The target is a bacterial FeS cluster biogenesis domain-containing protein.

Target sequence: MEKEKNIPSVVLTERAAQVFKESCQAEGLTLQDTFLRIGARPGGCSGWKYELESNSLEDVGPNDIKILSQDVSVIVDREALTDILGPIRIDYLDKNLVEQGFVFEQLITGHQCGCGESFTPVRDLKNG

Starting nanobody, numbered sequentially along the chain: QWQLVESGGGLVQAGGSLRLSCTASGFSIFLRPMGWYRQTAGNEREWVALINLFGNTDYADSVKGRFTISRDNAKNTVYLQMNSLKPEDTAVYYCTAGLIRAVGDEDLYWGQGTPVTVSS

Here is the predicted structure of the unmutated complex.
């Protein structure tokens, strides 16, 4: 069976996965029933902002892709992943109590998406 | 649409207590650090308290031992219990939610604020 070559990778670091698992445990949620949803919304200086939420099975739709990373079930809309997000790594920074939270790193190097200074035209990514 | 709505502010005598509430709608506070800031007239907003997704808390030195932040993810609500209030605690109190960050991008989501007045 051949691996799908056009699906961008989504990778949780060990730290990000551990944070999610511990948060679920603290809330009495099981990893079997709890999905980490990622996404993107228009906004910010680069034109897009990341979204991260928890979902239950009833929130999963037919266009969602499920990716297993570090024993966490990640879900993401197929078109959002392929057309907007691209390959990403999700980490958790815990530098100090003020500078902490989930962070996304865009892994595309040749297109300079998600820079902090300028608006990237996203029309080609959305119109796909 | 995303909203954070604070409530519970008002007028209180020095030494008294108030409990502020902040309820989110349109998004879940689960997996987000939550916090409170306050602003006095003519000044920048100052940080008051933080609670992370594990329930660990931190406080500004001026409020340690008097204020307690807590969260109830099932109710999508964050609380600030303010005890032993002093006139210098008079401010508009704002609830905040941490946004999910790209590398190099940092935002907080803000409520509308609830005024607290502590009379001597």
């Amino acid at each position: 069976m051949e691996k799908e070559k056009n699906i961008p990778s989504v990778v949780l670091t060990e730290r990000a996965a551990q944070v999610f698992k511990e948060s679920c445990q603290a809330e009495g949620l099981t990893l079997q029933d709890t999905f980490l949803r990622i996404g993107a919304r228009p906004g910010g200086c680069s034109g897009w902002k990341y979204e991260l939420e928890s979902n239950s099975l009833e929130d999963v739709g037919p266009n969602d892709i499920k990716i297993l990373s570090q024993d966490v079930s990640v879900i993401v809309d197929r078109e959002a992943l392929t057309d907007i997000l691209g390959p990403i790594r999700i980490d958790y920074l815990d530098k100090n109590l003020v500078e902490q939270g989930f962070v996304f790193e865009q892994l595309i190097t040749g297109h300079q998406c998600g820079c902090g200074e300028s608006f990237t035209p996203v029309r080609d990514l959305k119109n796909g | 649409q995303w909203q954070l709505v604070e409530s519970g502010g008002g007028l209180v005598q020095a030494g008294g207590s108030l409990r502020l509430s902040c309820t989110a709608s349109g998004f879940s506070i689960f997996l987000r650090p939550m916090g409170w800031y306050r602003q006095t007239a003519g000044n920048e907003r100052e940080w008051v308290a933080l609670i992370n997704l594990f329930g660990n808390t931190d406080y500004a030195d001026s409020v340690k031992g008097r204020f307690t932040i807590s969260r109830d993810n099932a109710k999508n609500t964050v609380y600030l219990q303010m005890n032993s209030l002093k006139p210098e605690d008079t401010a508009v109190y704002y609830c905040t939610a941490g946004l999910i960050r790209a590398v190099g991008d940092e935002d907080l989501y803000w409520g509308q604020g609830t005024p607290v007045t502590v009379s001597s």

All structures and effects on binding described here are computed, not measured.

Round 1 applies Thr57Trp/Arg101Leu to the starting binder and is predicted to stabilize the complex greatly. In CDR3, Arg101 makes a main-chain hydrogen bond with target Phe104, whereas Leu101 rests against target Val98 and Glu99. Position 57 in CDR2 stays peripheral, grazing target Leu97 as threonine and Val98 as tryptophan. Binder Asn52 gains hydrogen bonds to the backbone of target Leu97 and Val98. A better fit around this partly hydrophobic loop may explain the gain, though neither mutation can be credited alone. Both carry forward in the new incumbent.

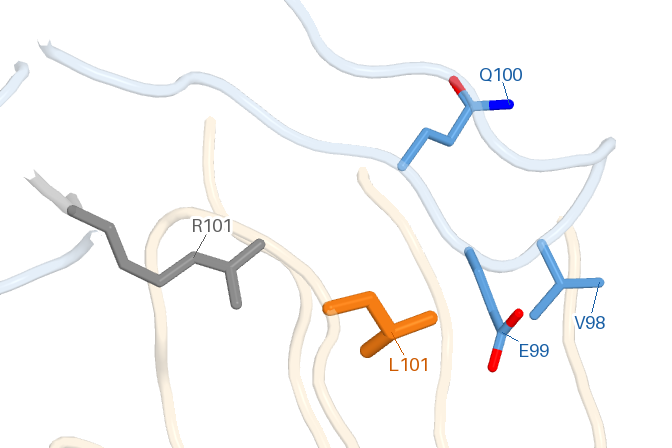
Arg101Leu beside target Val98, Glu99 and Gln100, with the old side chain gray, the new one orange and target residues blue. In every panel, a dashed line is a polar contact in that particular model; the discussion ignores those that don't recur across predictions.

Round 2, Trp57Ile/Leu99Tyr, is predicted to destabilize the complex severely relative to that incumbent. The binder's CDR3 Leu99 lies against target Tyr50, Phe104 and Glu117, and its backbone hydrogen-bonds to target Phe102 and Glu117. Tyrosine keeps no consistent contact, perhaps because its ring cannot fit where leucine does. Ile57 only brushes target Leu97, and binder Asn52 loses its bonds to the loop backbone, so either mutation may contribute. Neither is kept.

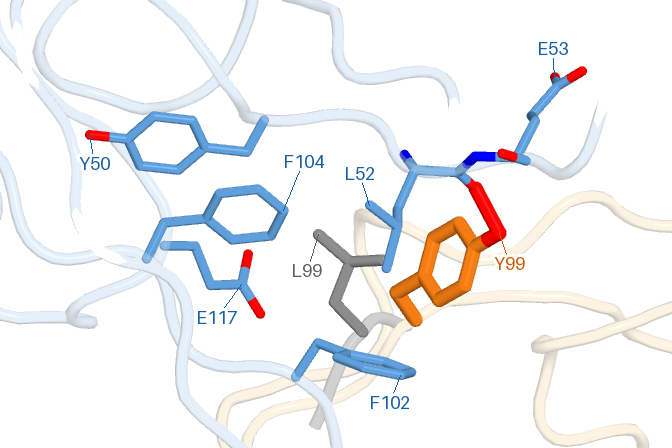
Leu99Tyr with target Tyr50, Phe102, Phe104 and Glu117.

In round 3, Trp57Thr/Asp58Glu is predicted to destabilize the complex, and the incumbent stands. Both CDR2 positions switch from target Val98 to Leu97, position 57 still touching only lightly. Binder Asn52 trades its bonds to the loop backbone for a bond to target Gln100. CDR2 seems to sit differently on the loop, a change that a new salt bridge from binder Asp107 to target Lys49 does not offset.

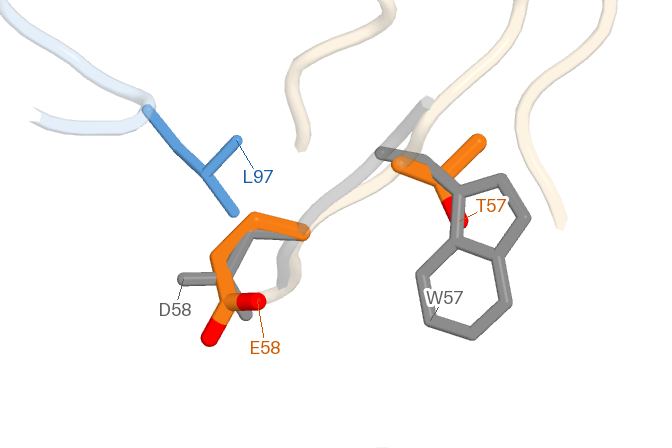
Trp57Thr and Asp58Glu near target Leu97.

Leu31Trp/Asn52His, in round 4, is predicted to destabilize the complex sharply and is dropped. In the incumbent, Leu31 of CDR1 nestles among target Phe20, Leu52 and Phe102, while the binder's Asn52 bonds to the backbone of target Leu97 and Val98. The variant cannot be placed reliably, so its contacts are unknown. Tryptophan may overfill the hydrophobic site, histidine may miss the amide's bonding geometry, or both.

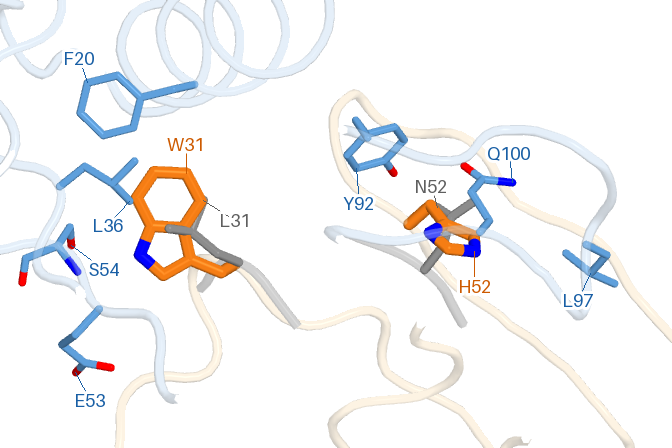
Leu31Trp and Asn52His with target residues including Phe20, Leu36, Leu97 and Gln100.

Round 5 tests Gly104Leu, which is predicted to destabilize the complex. Neither residue at this CDR3 position touches the target consistently, so direct contacts do not explain the result. In CDR2, however, Asn52 loses its bond to the backbone of target Val98, and Asn56 its bond to that of target Leu97. Glycine allows backbone angles that leucine disfavors, so the effect may travel through loop shape. Glycine stays.

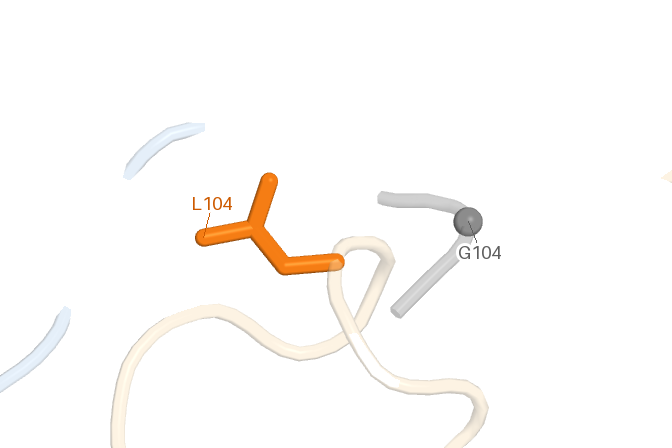
Gly104Leu, with no target residue close enough to be drawn.

For round 6, the prediction is that Leu53Val/Asp107Tyr destabilizes the complex. Leu53 in CDR2 leans on target Tyr92, which the shorter valine hardly reaches. Asp107 in CDR3 hydrogen-bonds to target Ser118 and, through its backbone, to target Lys49; tyrosine gives these up and merely skims target Gln100. The binder shifts, and CDR2 loses bonds to the target's loop backbone. With each mutation removing interactions, the cost cannot be divided between them, and the incumbent remains.

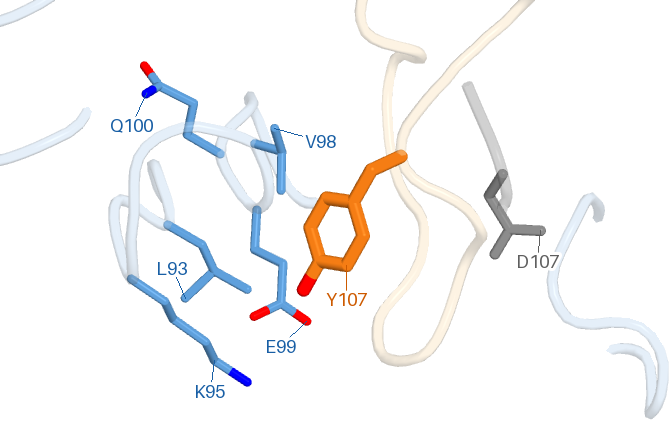
Asp107Tyr with target Leu93, Lys95, Val98, Glu99 and Gln100.

Ile100Ser, the mutation of round 7, is predicted to destabilize the complex and is not retained. This CDR3 isoleucine contacts target Val103 and bonds through its backbone to target Glu117. Serine instead bonds to the backbone of target Tyr50, and the binder moves, separating its Leu31 from target Leu52. A small polar residue appears to favor a different, poorer seating despite the new hydrogen bond.

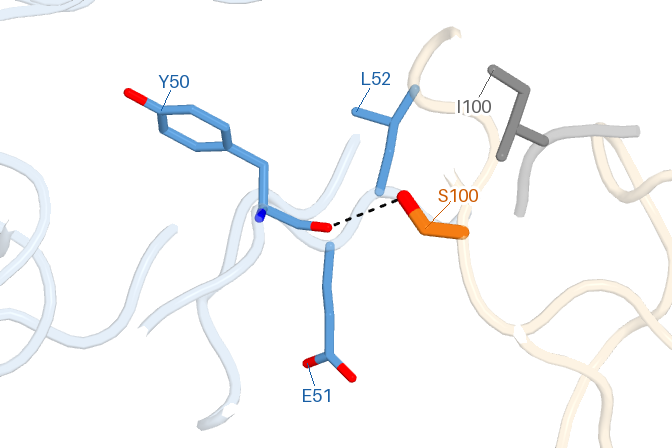
Ile100Ser alongside target Tyr50, Glu51 and Leu52.

Round 8 introduces Asp105Pro, and it is predicted to destabilize the complex. Asp105 in CDR3 sits near target Glu117, a potentially repulsive pairing. Proline removes that charge but makes no lasting contact, and the binder repositions, its Trp2 leaving target Glu51 and its Leu31 leaving target Leu52. Proline's restricted backbone may cost more than the charge relief is worth. The incumbent is unchanged.

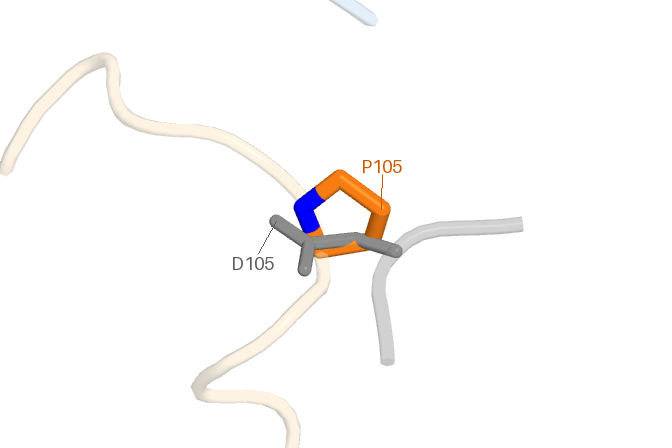
Asp105Pro, with no target residue within drawing distance.

In round 9, Pro33Leu is predicted to leave the stability of the complex about the same. The CDR1 proline grazes target Gln100, and leucine adds only a glancing touch on target Val98, while binder Phe54 loses contact with target Tyr92 and Gln100. This edge position seems to tolerate extra hydrophobic bulk without burying it usefully. Proline is retained.

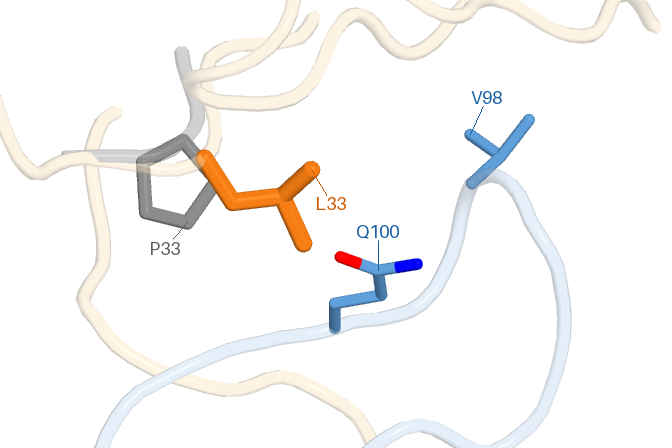
Pro33Leu near target Val98 and Gln100.

Round 10 brings Leu50Asp, predicted to destabilize the complex greatly. The binder's Leu50, in CDR2, covers target Val98; with aspartate there, no dependable binding arrangement emerges. A likely reason is that a carboxylate pressed against valine must shed water without gaining a polar partner. The incumbent keeps its leucine.

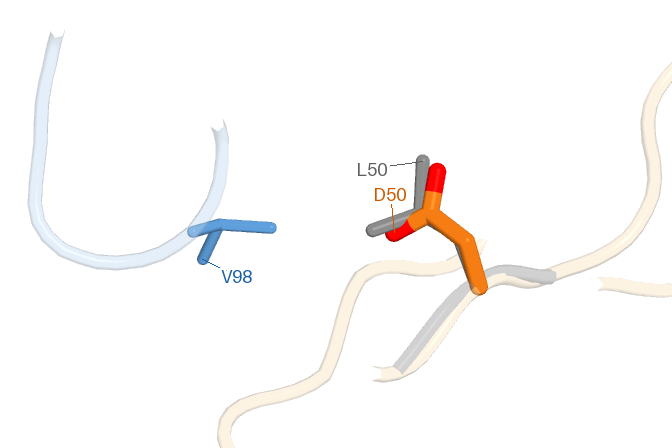
Leu50Asp and target Val98, with the variant overlaid on the incumbent's pose.

Ser28Tyr, in round 11, is predicted neither to stabilize nor to destabilize the complex appreciably. This CDR1 position bonds to target Glu53 through its backbone, an interaction that survives the change of side chain. The ring adds packing against the same glutamate, but contact with a charged, probably exposed residue may be worth little. The mutation is not carried forward.

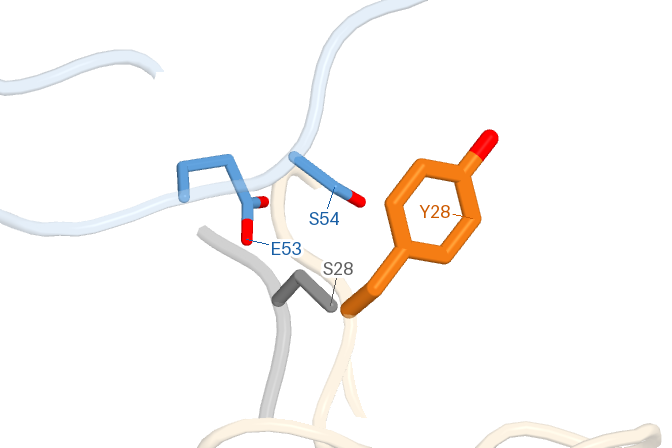
Ser28Tyr beside target Glu53 and Ser54.

Round 12 tries Leu53Ala alone, which is predicted to destabilize the complex and is set aside. Alanine loses the leucine's contact with target Tyr92 and only brushes target Gln100. The binder shifts, and its Leu31 comes away from target Leu52. Like valine in round 6, alanine seems too short to reach the aromatic surface properly, and here no second mutation clouds the comparison.

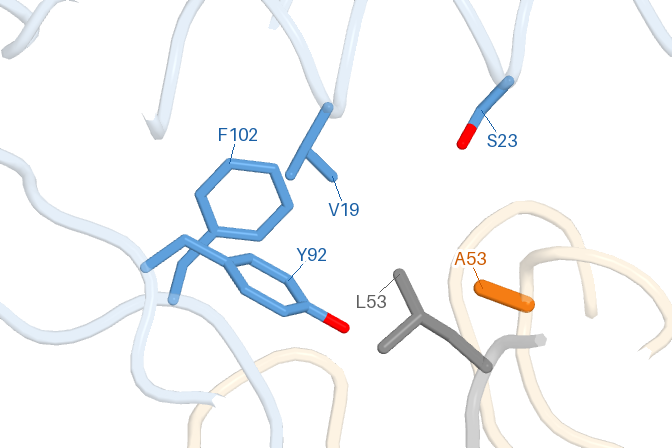
Leu53Ala with target Val19, Ser23, Tyr92 and Phe102.

With Phe27Tyr/Asp105His in round 13, the predicted stability of the complex is essentially unchanged. In CDR1, Tyr27 lies more fully against target Glu53 than phenylalanine does, and in CDR3, His105 contacts target Glu117 without the aspartate's like charge. These apparent gains may be balanced by losses, including binder Trp2's contact with target Glu51 and binder Ser28's bond to target Glu53. The incumbent holds.

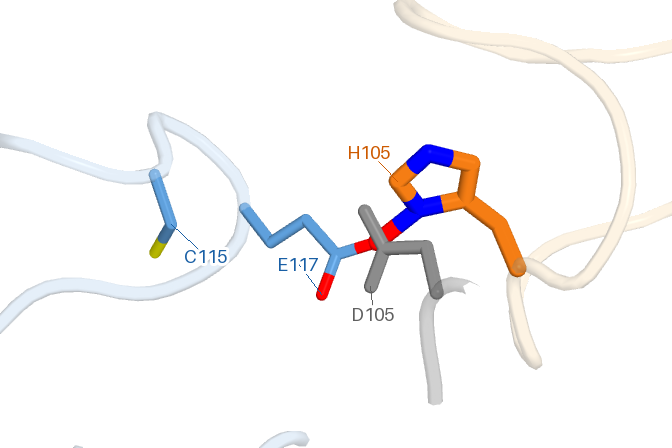
Asp105His near target Cys115 and Glu117.

Round 14, Phe27Ser, is predicted to leave the complex about as stable as before and is not adopted. Serine replaces a faint contact with target Glu53 by a hydrogen bond, while neighboring binder Ser28 loses its own bond to that residue. Together with round 13, this suggests that position 27 has little need for a particular side chain.

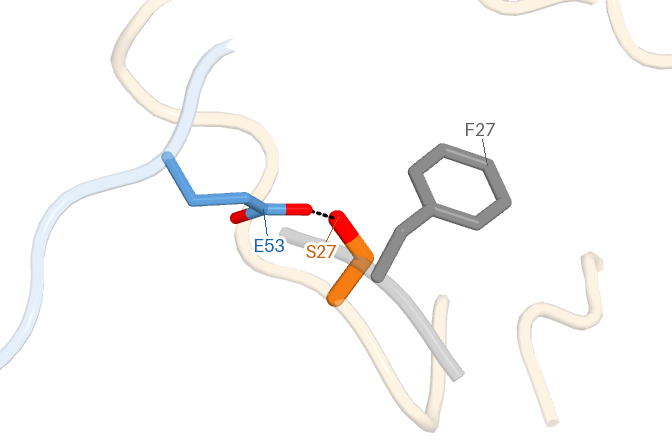
Phe27Ser next to target Glu53.

In round 15, Arg32Gln is predicted to stabilize the complex. The CDR1 arginine forms a salt bridge with target Glu51, whereas glutamine only lightly touches target Leu52, so the local contacts do not explain the gain. Elsewhere, binder Leu31 adds contact with target Glu53, and the backbone of binder Leu108 bonds to target Lys49, although binder Ile100 leaves target Val103. The smaller, neutral residue may let the surrounding loops settle better. This variant becomes the incumbent.

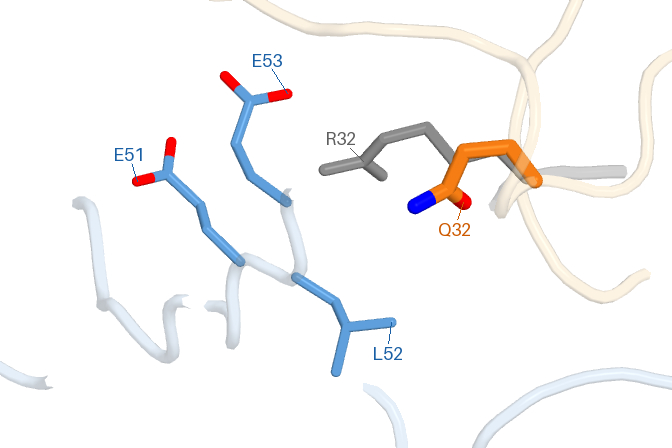
Arg32Gln with target Glu51, Leu52 and Glu53.

Val103Asp follows in round 16 and is predicted to stabilize the complex further. The binder's CDR3 valine has no persistent partner, but aspartate forms a salt bridge with target Lys95, and the backbone of adjacent Ala102 gains a hydrogen bond to target Glu99. The new carboxylate also lies near that glutamate, yet the favorable interactions apparently outweigh the repulsion. The mutation joins the incumbent.

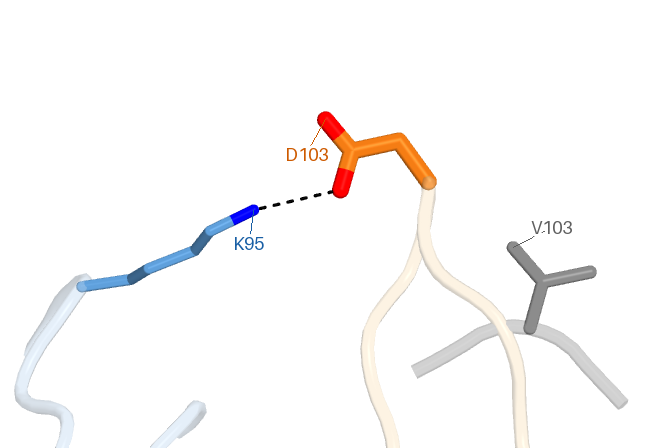
Val103Asp beside target Lys95.

Round 17 examines Phe30Asp, which is predicted to destabilize the complex. The CDR1 ring spans target Ser23, Cys24 and Glu27 on a helix, plus target Leu29 and Ser54. Aspartate bonds to that Ser54 but otherwise keeps only the contact with Glu27, a like charge. Lost surface coverage probably accounts for the decline, perhaps with some repulsion, and phenylalanine stays.

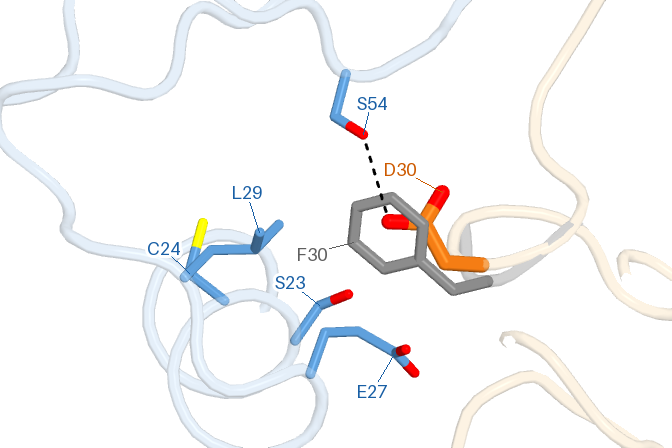
Phe30Asp among target Ser23, Cys24, Glu27, Leu29 and Ser54.

Ala102Gly/Leu108Lys, in round 18, is predicted to destabilize the complex and is discarded. In CDR3, Gly102 loses alanine's backbone bond to target Glu99 and only grazes target Glu117, while position 108 keeps its backbone bond to target Lys49. Glycine may loosen the loop, and the added lysine may sit poorly near the target's, but the two effects are not separated.

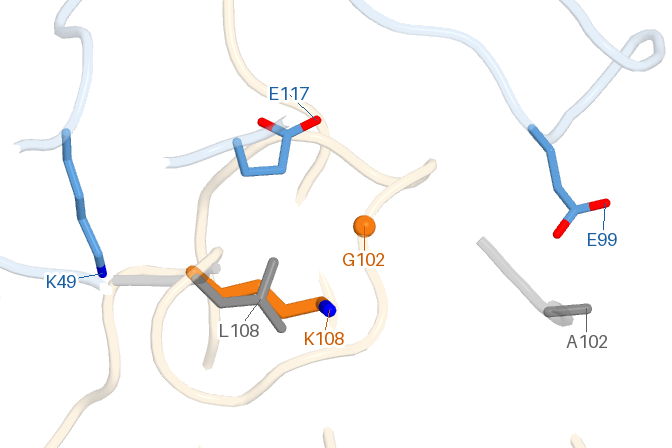
Ala102Gly and Leu108Lys with target Lys49, Glu99 and Glu117.

The best design overall is the round 16 incumbent, carrying Arg32Gln/Thr57Trp/Arg101Leu/Val103Asp. Together these mutations are predicted to stabilize the complex greatly relative to the start, and the interface is modelled with confidence.

Final sequence: QWQLVESGGGLVQAGGSLRLSCTASGFSIFLQPMGWYRQTAGNEREWVALINLFGNWDYADSVKGRFTISRDNAKNTVYLQMNSLKPEDTAVYYCTAGLILADGDEDLYWGQGTPVTVSS

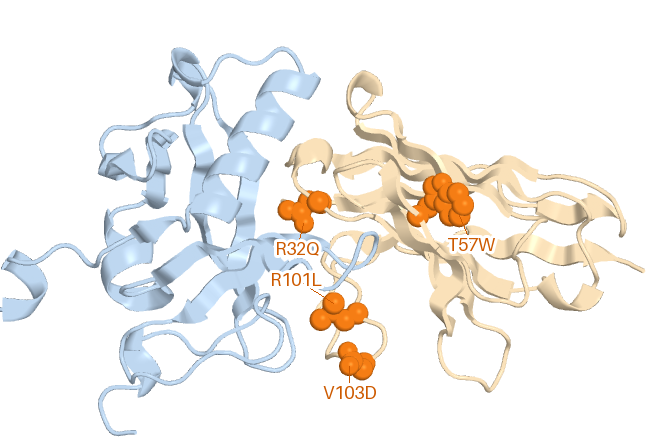
The whole final complex, with the target pale blue, the binder pale orange and the side chains that differ from the start as orange spheres.

Against this target, the predictions favor hydrophobic anchors supported by well-placed hydrogen bonds. In CDR1, that means a broad ring at position 30 over the target helix, and leucine at 31 against target Phe20 and Phe102. Glutamine is preferred to arginine at 32, where in the final design it bonds to the backbone of target Leu52. In CDR2, the favored pattern is a nonpolar residue at 50 for target Val98 and leucine's reach at 53 for the target's Tyr92 and Phe102 region, with binder Asn52 and Asn56 bonding to the backbone of the target's Leu97–Val98 loop. In CDR3, it is leucine at 99 and 101, isoleucine over serine at 100, and an acid at 103 facing target Lys95. The evidence for binder Leu31, Asn52, Trp57, Leu99 and Leu101 comes from paired mutations, and that for Asn56 from contacts alone.

The predictions argue against putting an acid at binder position 30 or 50, shortening Leu53, or constraining CDR3 with leucine at 104 or proline at 105. Binder positions 27, 28 and 33 tolerate the substitutions tried but gain nothing from them. A salt bridge is best judged by what happens around it, since the complex is predicted to benefit both from losing one at binder position 32 and from gaining one at 103.